The starting design is a nanobody that lays its CDR3 along a strand of the target, a CarD-like/TRCF RNAP-interacting domain-containing protein from Clostridia. Every structure and binding effect described here is computed, and none has been measured.

Target sequence: MFKKGEYILYGTVGVCQVEGISKPDFSNNDKVYYSLVPKFDQDTTIYIPVDSPKVKMREIMTRQEAEQFILALPSVEGKQYANDKERPQAYRQILESGDCTELASMIKEISEMEQNRRGKGKPLSIRERDGVKSARKLLFGELATALDICPEEIPDYITSQIGEA

Starting nanobody: QVQLQESGGGVVGPGGSLRLACAFSGRTVMITYSAWFRQTPGEERDFVAAIDWKSNSPSYGDFVEGRFTITRDNAKNTVNLQMNFLKPEDTADYYCAAARIVADDSIIIYWGQGTQVTVSS

In silico complex, binder last:
């Protein structure tokens, strides 16, 4: 059970703060809801039934966990796919899981692909660009919240800790 | 993403009328219903009116008592709140909202910036 004021990762939306637990006035049922506000989109409120959330929800990393995760980033390898047809479902699953190591692996794989194609004039596809953008939003948003810095500072922070972003 | 822009707020005497408008842009096809809420400082937002985008059926908070009418202009992607017979207790910030209902009764609400309505004697 999450408490008012806690930060959680909510599905592909990313980091949200729990604003409360209530029955919304506009609902037509007796369900009790979490009210969540995305940390980086304050013009949105999300109401989630407490009893049967379909979307994965978890507490974000602590500051110490985030610092250890960053120190471990050099050991995370970009996942390789034998068949390009596997990527769309794999990306969706990684994004829906919210697993930080899987998100980092996805970002590294797409970054390596971009570097390999830059000398050949082949840009990332829309799916690849959207995928890396989404993965960064989730991962850097959580790290930024845990470290109490802006998401835009995360690449420089990572470089300062391990020498690469 | 859905963006909402309110307009039409202002100052009016008791018994007067105002018409609020909310313009929607972005991915509006996802919207299930839209609504107006109001808020006075230090209080939670009060439900004023809603309109279902599929049926065009309106609903109202009890305090409205037939004085307000919510309508939707599908062609212009706008929702309007006609407020008549205004009372000093109607003074508040009025917020437009758009709601998307997803599987398992989860609700995503997009909020506007608000427009001030002041009813002064």
């Amino acid at each position: 059970m999450f408490k008012k004021g806690e930060y959680i990762l909510y599905g592909t939306v990313g980091v949200c703060q729990v604003e409360g637990i209530s029955k919304p006035d506009f609902s037509n049922n007796d369900k009790v809801y979490y009210s969540l506000v995305p940390k980086f989109d304050q013009d949105t409120t999300i109401y989630i039934p407490v009893d049967s959330p379909k979307v994965k929800m978890r507490e974000i990393m602590t500051r110490q966990e985030a610092e250890q995760f960053i120190l471990a980033l050099p050991s995370v390898e970009g996942k390789q796919y034998a068949n390009d047809k596997e990527r769309p479902q794999a990306y969706r699953q990684i994004l829906e899981s919210g697993d930080c190591t899987e998100l980092a692996s996805m970002i590294k794989e797409i970054s390596e692909m971009e570097q390999n194609r830059r000398g050949k004039g082949k840009p990332l596809s829309i799916r690849e660009r959207d995928g890396v953008k989404s993965a960064r939003k989730l991962l850097f948003g959580e790290l930024a919240t845990a470290l109490d810095i802006c998401p835009e500072e995360i690449p420089d922070y990572i470089t300062s800790q391990i020498g690469e972003a | 993403q859905v963006q909402l822009q309110e307009s039409g707020g202002g100052v009016v005497g008791p018994g007067g009328s105002l018409r609020l408008a909310c313009a929607f842009s972005g991915r509006t096809v996802m919207i299930t219903y839209s609504a107006w809420f109001r808020q006075t400082p230090g209080e939670e937002r009060d439900f004023v009116a809603a309109i279902d985008w599929k049926s065009n059926s309106p609903s109202y908070g009890d305090f409205v008592e037939g004085r307000f009418t919510i309508t939707r202009d599908n062609a212009k992607n706008t929702v309007n709140l006609q407020m008549n017979f205004l009372k000093p207790e109607d003074t508040a910030d009025y917020y437009c909202a758009a709601a998307r209902i997803v599987a398992d009764d989860s609700i995503i609400i997009y909020w506007g910036q608000g427009t001030q309505v002041t009813v002064s004697s």

Numbering is sequential along each chain. Binder Ile107, Ile109 and framework Trp111 pair backbone to backbone with target Tyr47, Thr45 and Asp43, respectively. Ile109 and framework Phe37 rest against the target's Phe26, which sits in a short helix. Earlier in CDR3, Asp104 leans on target Lys54, while Asp105 forms a salt bridge with target Lys31 and a backbone hydrogen bond to target Tyr33.

The first candidate, D105L, scores below the starting design. Leucine still touches target Lys31 and keeps the backbone bond to target Tyr33, but it cannot form the salt bridge. A nonpolar side chain is probably a poor partner for that lysine.

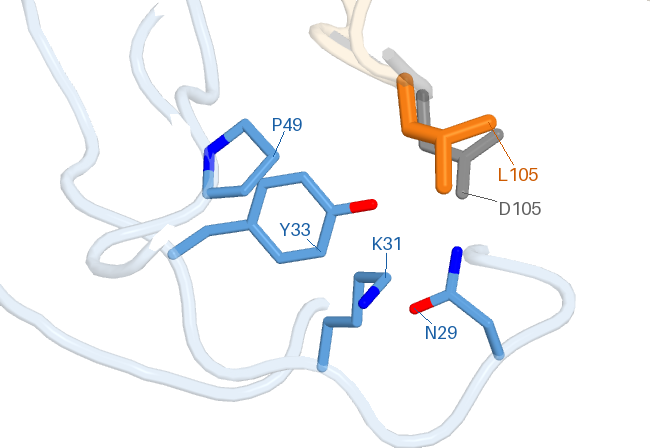
D105L beside target Asn29, Lys31, Tyr33 and Pro49, with the old side chain in gray, the new one in orange and target residues in blue. Throughout, dashed lines are the polar contacts of just the one model drawn; some don't hold up in repeat predictions, and the text doesn't count them.

With A103W/D104Y in CDR3, computed binding goes down. Tryptophan finds no stable partner, just as alanine found none, and tyrosine lies against target Lys54 as aspartate did. Removing a negative charge near that lysine may hurt, though the edits are not tested separately.

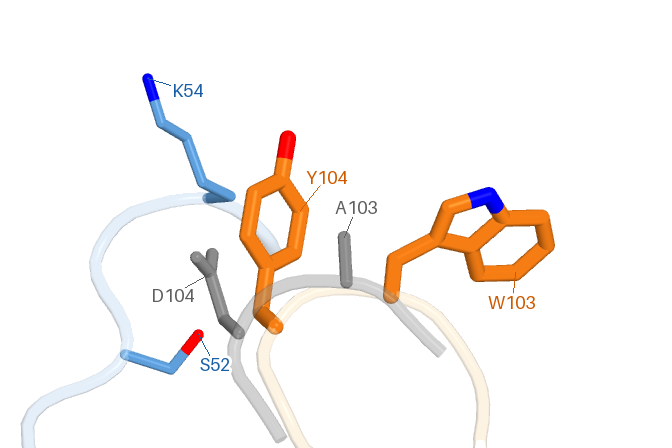
A103W/D104Y with target Ser52 and Lys54.

D104P/D105S/S106Y/Y110L underperforms in silico by a wide margin. The nanobody can no longer be placed reliably, so there are no new contacts to read. Proline restricts the loop, serine removes the charge facing target Lys31, and tyrosine adds bulk beside the target strand; any of these could contribute.

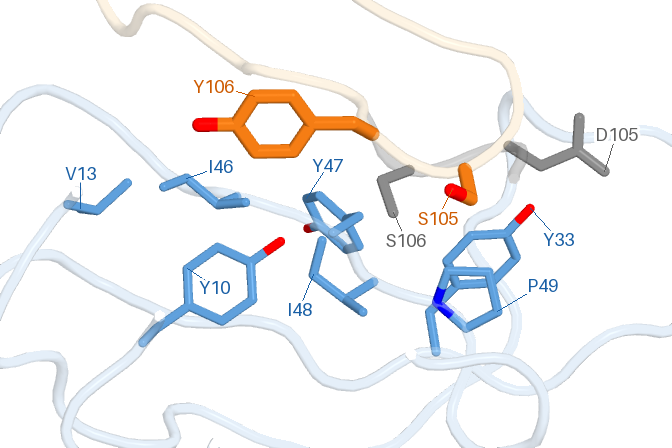
S106Y and D105S with target Tyr10, Tyr33, Tyr47 and Ile48.

D105S/S106T leaves predicted affinity essentially unchanged, and the starting design remains the incumbent. Ser105 replaces the salt bridge to target Lys31 with a hydrogen bond, and Thr106 settles against target Ile48, which serine only grazed. Binder Phe37 loses its contact with target Phe26. Gains and losses may simply cancel.

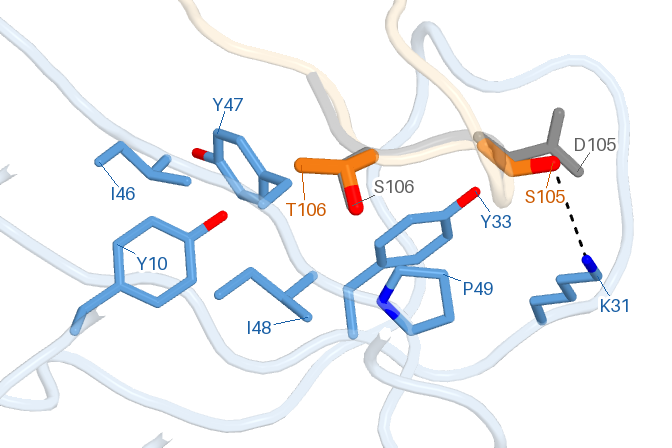
D105S/S106T with target Lys31, Tyr33 and Ile48.

For I109R, predicted affinity is lower. Arginine keeps the backbone pairing and adds a salt bridge to target Asp25 and a hydrogen bond to target Tyr47, while binder Tyr110 gains contact with target Thr44. However, binder Phe37 comes off target Phe26, and Asp105 loses its backbone bond to target Tyr33. A long, charged side chain in this aromatic patch seems to disturb more than its polar contacts repay.

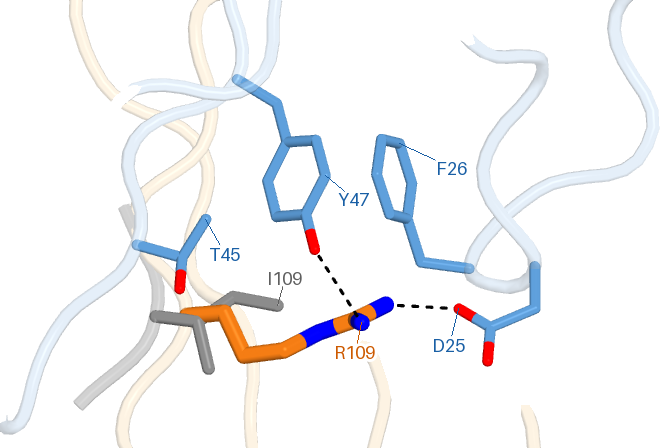
I109R with target Asp25, Phe26, Thr45 and Tyr47.

At the same position, I109V outperforms the starting design in silico and becomes the incumbent. Valine retains the contacts with target Phe26 and Tyr47 and the backbone bond to Thr45, giving up only the packing against Thr45. It is hydrophobic and suits a strand, but so does isoleucine, and the contacts do not explain the gain.

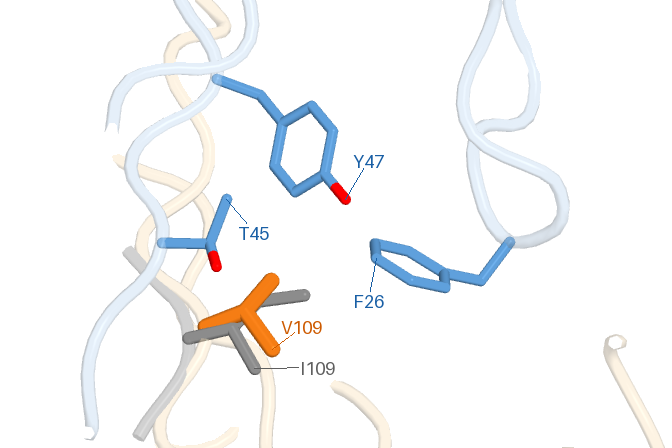
I109V with target Phe26, Thr45 and Tyr47.

Adding T32D/V102L/S106I/I108T sends computed binding up, and all four edits carry forward. Where Ser106 only brushed the surface, isoleucine nestles against target Ile48 and Val55. Binder positions 32, in CDR1, and 102 make no lasting contact before or after, and 108 stays peripheral. The hydrophobic match at 106 is the likeliest explanation, although no candidate isolates it.

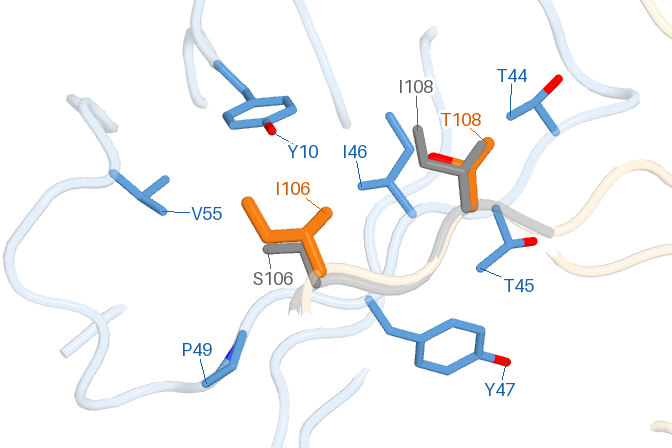
S106I and I108T with target Thr44, Thr45, Ile46, Tyr47 and Val55.

V109M scores level with the incumbent, so valine stays. Methionine keeps the backbone pairing, covers target Phe26 and Tyr47 and reaches Thr45, while a contact between binder Ala99 and target Phe26 disappears. The site apparently accepts a longer nonpolar side chain, so small size alone is unlikely to explain valine's advantage over isoleucine.

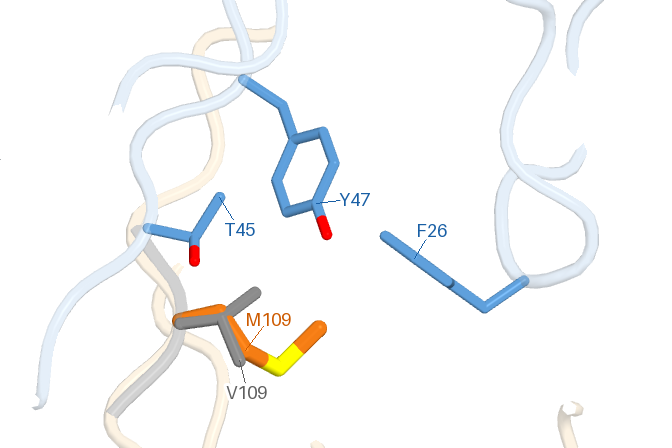
V109M with target Phe26, Thr45 and Tyr47.

Computed binding holds steady with Y33L/Y110E, which is not retained. The binder's own Tyr33, in CDR1, was hydrogen-bonded to target Asn28, whereas leucine merely skims target Phe26. Glu110 hydrogen-bonds to target Thr44, which tyrosine hardly reached, but brings its negative charge near target Asp41. Elsewhere, binder Thr108 gains target Ile46 and Ala99 loses target Phe26. These exchanges plausibly balance.

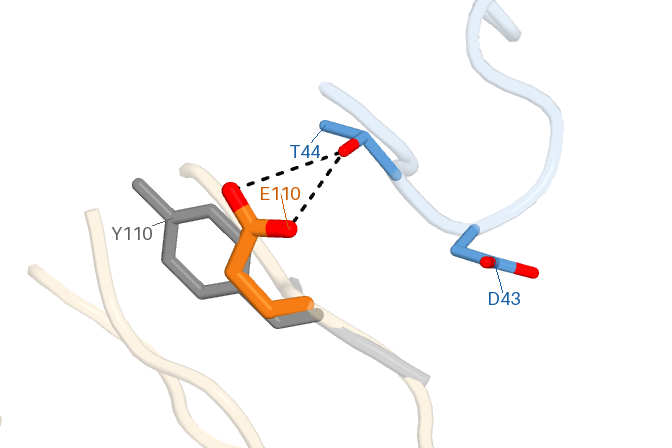
Y110E with target Asp43 and Thr44.

Y33R/D105L/I107Q/T108V scores below the incumbent. Binder Arg33 trades the bond to target Asn28 for packing against Phe26 and a hydrogen bond to its backbone. Leu105 loses both the salt bridge to target Lys31 and the backbone bond to target Tyr33. Gln107 stays paired with target Tyr47 but lacks isoleucine's contact with target Tyr33, and position 108 remains marginal. Since D105L was unfavorable alone, it probably contributes here.

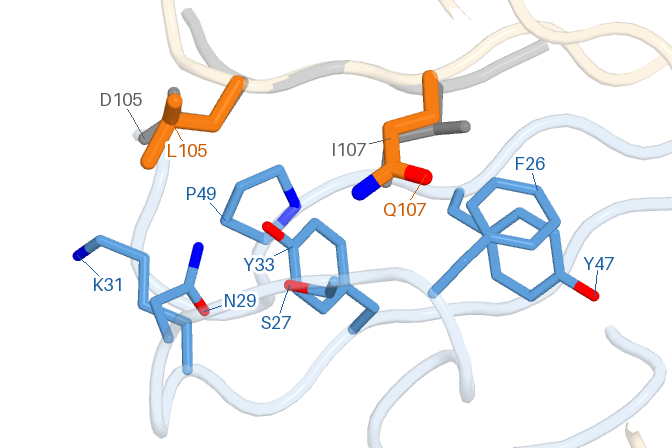
I107Q and D105L with target Phe26, Lys31, Tyr33 and Tyr47.

D104G makes no appreciable difference to predicted affinity and is not carried forward. In the incumbent, Asp104 has only glancing contact with target Pro49, Ser52 and Lys54, and glycine just grazes Pro49. This side chain appears dispensable in the current loop.

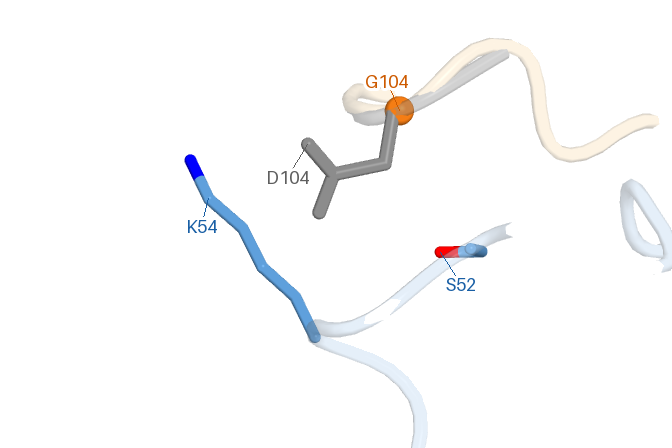
D104G with target Ser52 and Lys54.

With D105E/I107G, computed binding goes down sharply, and no dependable bound arrangement emerges. Glutamate preserves the charge that faced target Lys31 but lengthens its reach. Glycine removes a side chain that lay against target Tyr33 and Tyr47, and may loosen the paired strand. Either edit could be responsible.

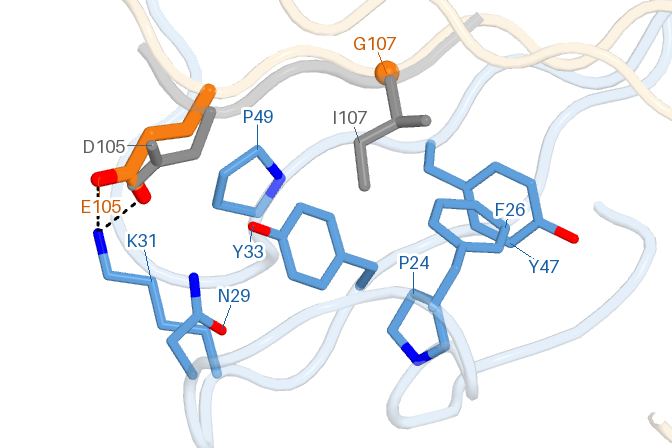
D105E/I107G with target Phe26, Lys31, Tyr33 and Tyr47.

Y33N/A103P/D104G/T108N scores on a par with the incumbent, which stays. Binder Asn33 loses tyrosine's bond to target Asn28, position 103 still has no stable partner, and 104 and 108 remain at the fringe. Binder Ile107 and Tyr110 pick up contacts with target Ser27 and Thr44, respectively. The edited positions seem fairly tolerant.

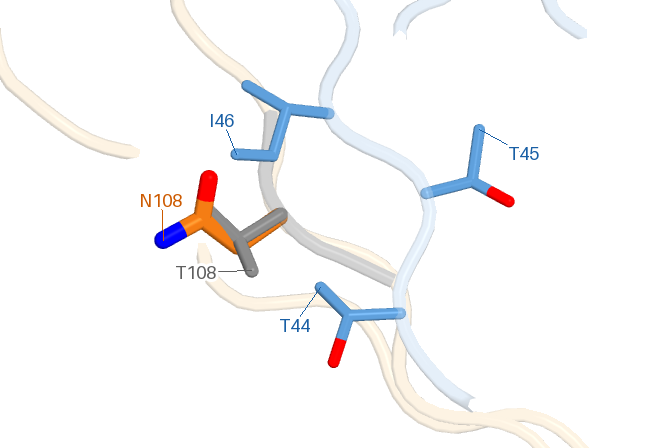
T108N with target Thr44, Thr45 and Ile46.

Predicted affinity is about the same for I101F, so the incumbent is unchanged. The new CDR3 ring reaches target Phe26, where isoleucine had no persistent contact, yet this aromatic pairing brings no evident computed benefit by itself.

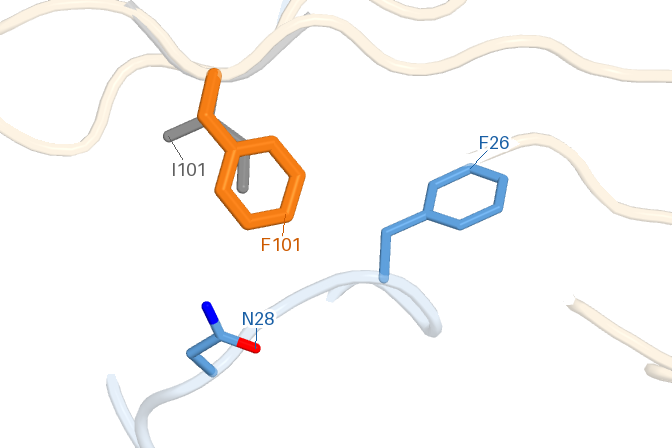
I101F with target Phe26 and Asn28.

A99L/I101F scores above the incumbent and replaces it. Leu99 meets target Phe26 as alanine did, but with a larger nonpolar side chain, and Phe101 now only brushes that ring. Binder Ile107 exchanges target Tyr33 for Ser27, and Tyr110 gains target Thr44, while binder Tyr33 and Phe47 release target Asn28 and Asp25, respectively. Because I101F alone was neutral, A99L appears to make the difference, perhaps by covering Phe26 better, though it may need Phe101 alongside.

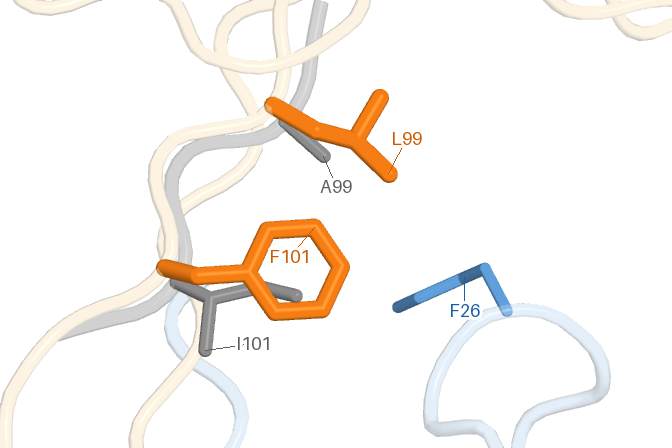
A99L/I101F with target Phe26.

That candidate is the best overall. It carries T32D/A99L/I101F/V102L/S106I/I108T/I109V, its interface is confidently modelled, and its predicted affinity is far higher than that of the starting design.

Final nanobody: QVQLQESGGGVVGPGGSLRLACAFSGRTVMIDYSAWFRQTPGEERDFVAAIDWKSNSPSYGDFVEGRFTITRDNAKNTVNLQMNFLKPEDTADYYCAALRFLADDIITVYWGQGTQVTVSS

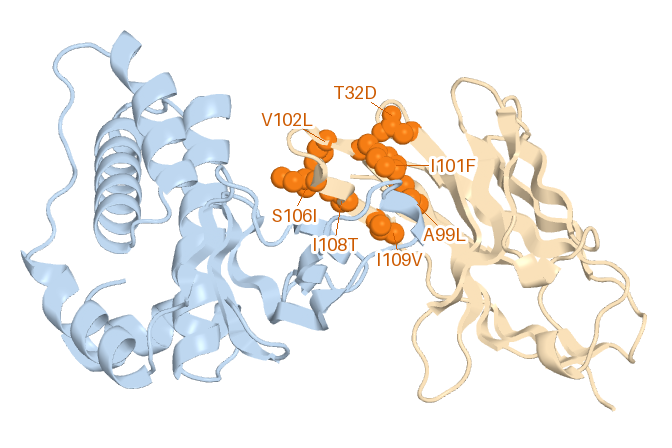
The whole final complex, with the target in pale blue, the binder in pale orange and side chains that differ from the start as orange spheres.

For this target, the predictions favor a binder that pairs with the exposed strand through positions 107, 109 and 111 and surrounds target Phe26 with nonpolar side chains, here Phe37, Leu99, Ile107 and Val109. Methionine serves about as well as valine at 109. They also favor a hydrophobic residue at binder 106 facing target Ile48, and aspartate at 105 facing target Lys31, with serine tolerated when accompanied by Thr106. At the other end, binder Tyr110 and Trp111 cover target Thr44, and framework Gln113 hydrogen-bonds to target Asp43.

Binder positions 33, 103, 104 and 108 allow some variety. The changes to avoid, on these predictions, are leucine at 105, arginine at 109, large aromatics together at 103 and 104, and the combinations that strip the side chain from 107 or put tyrosine at 106 while also replacing Asp105.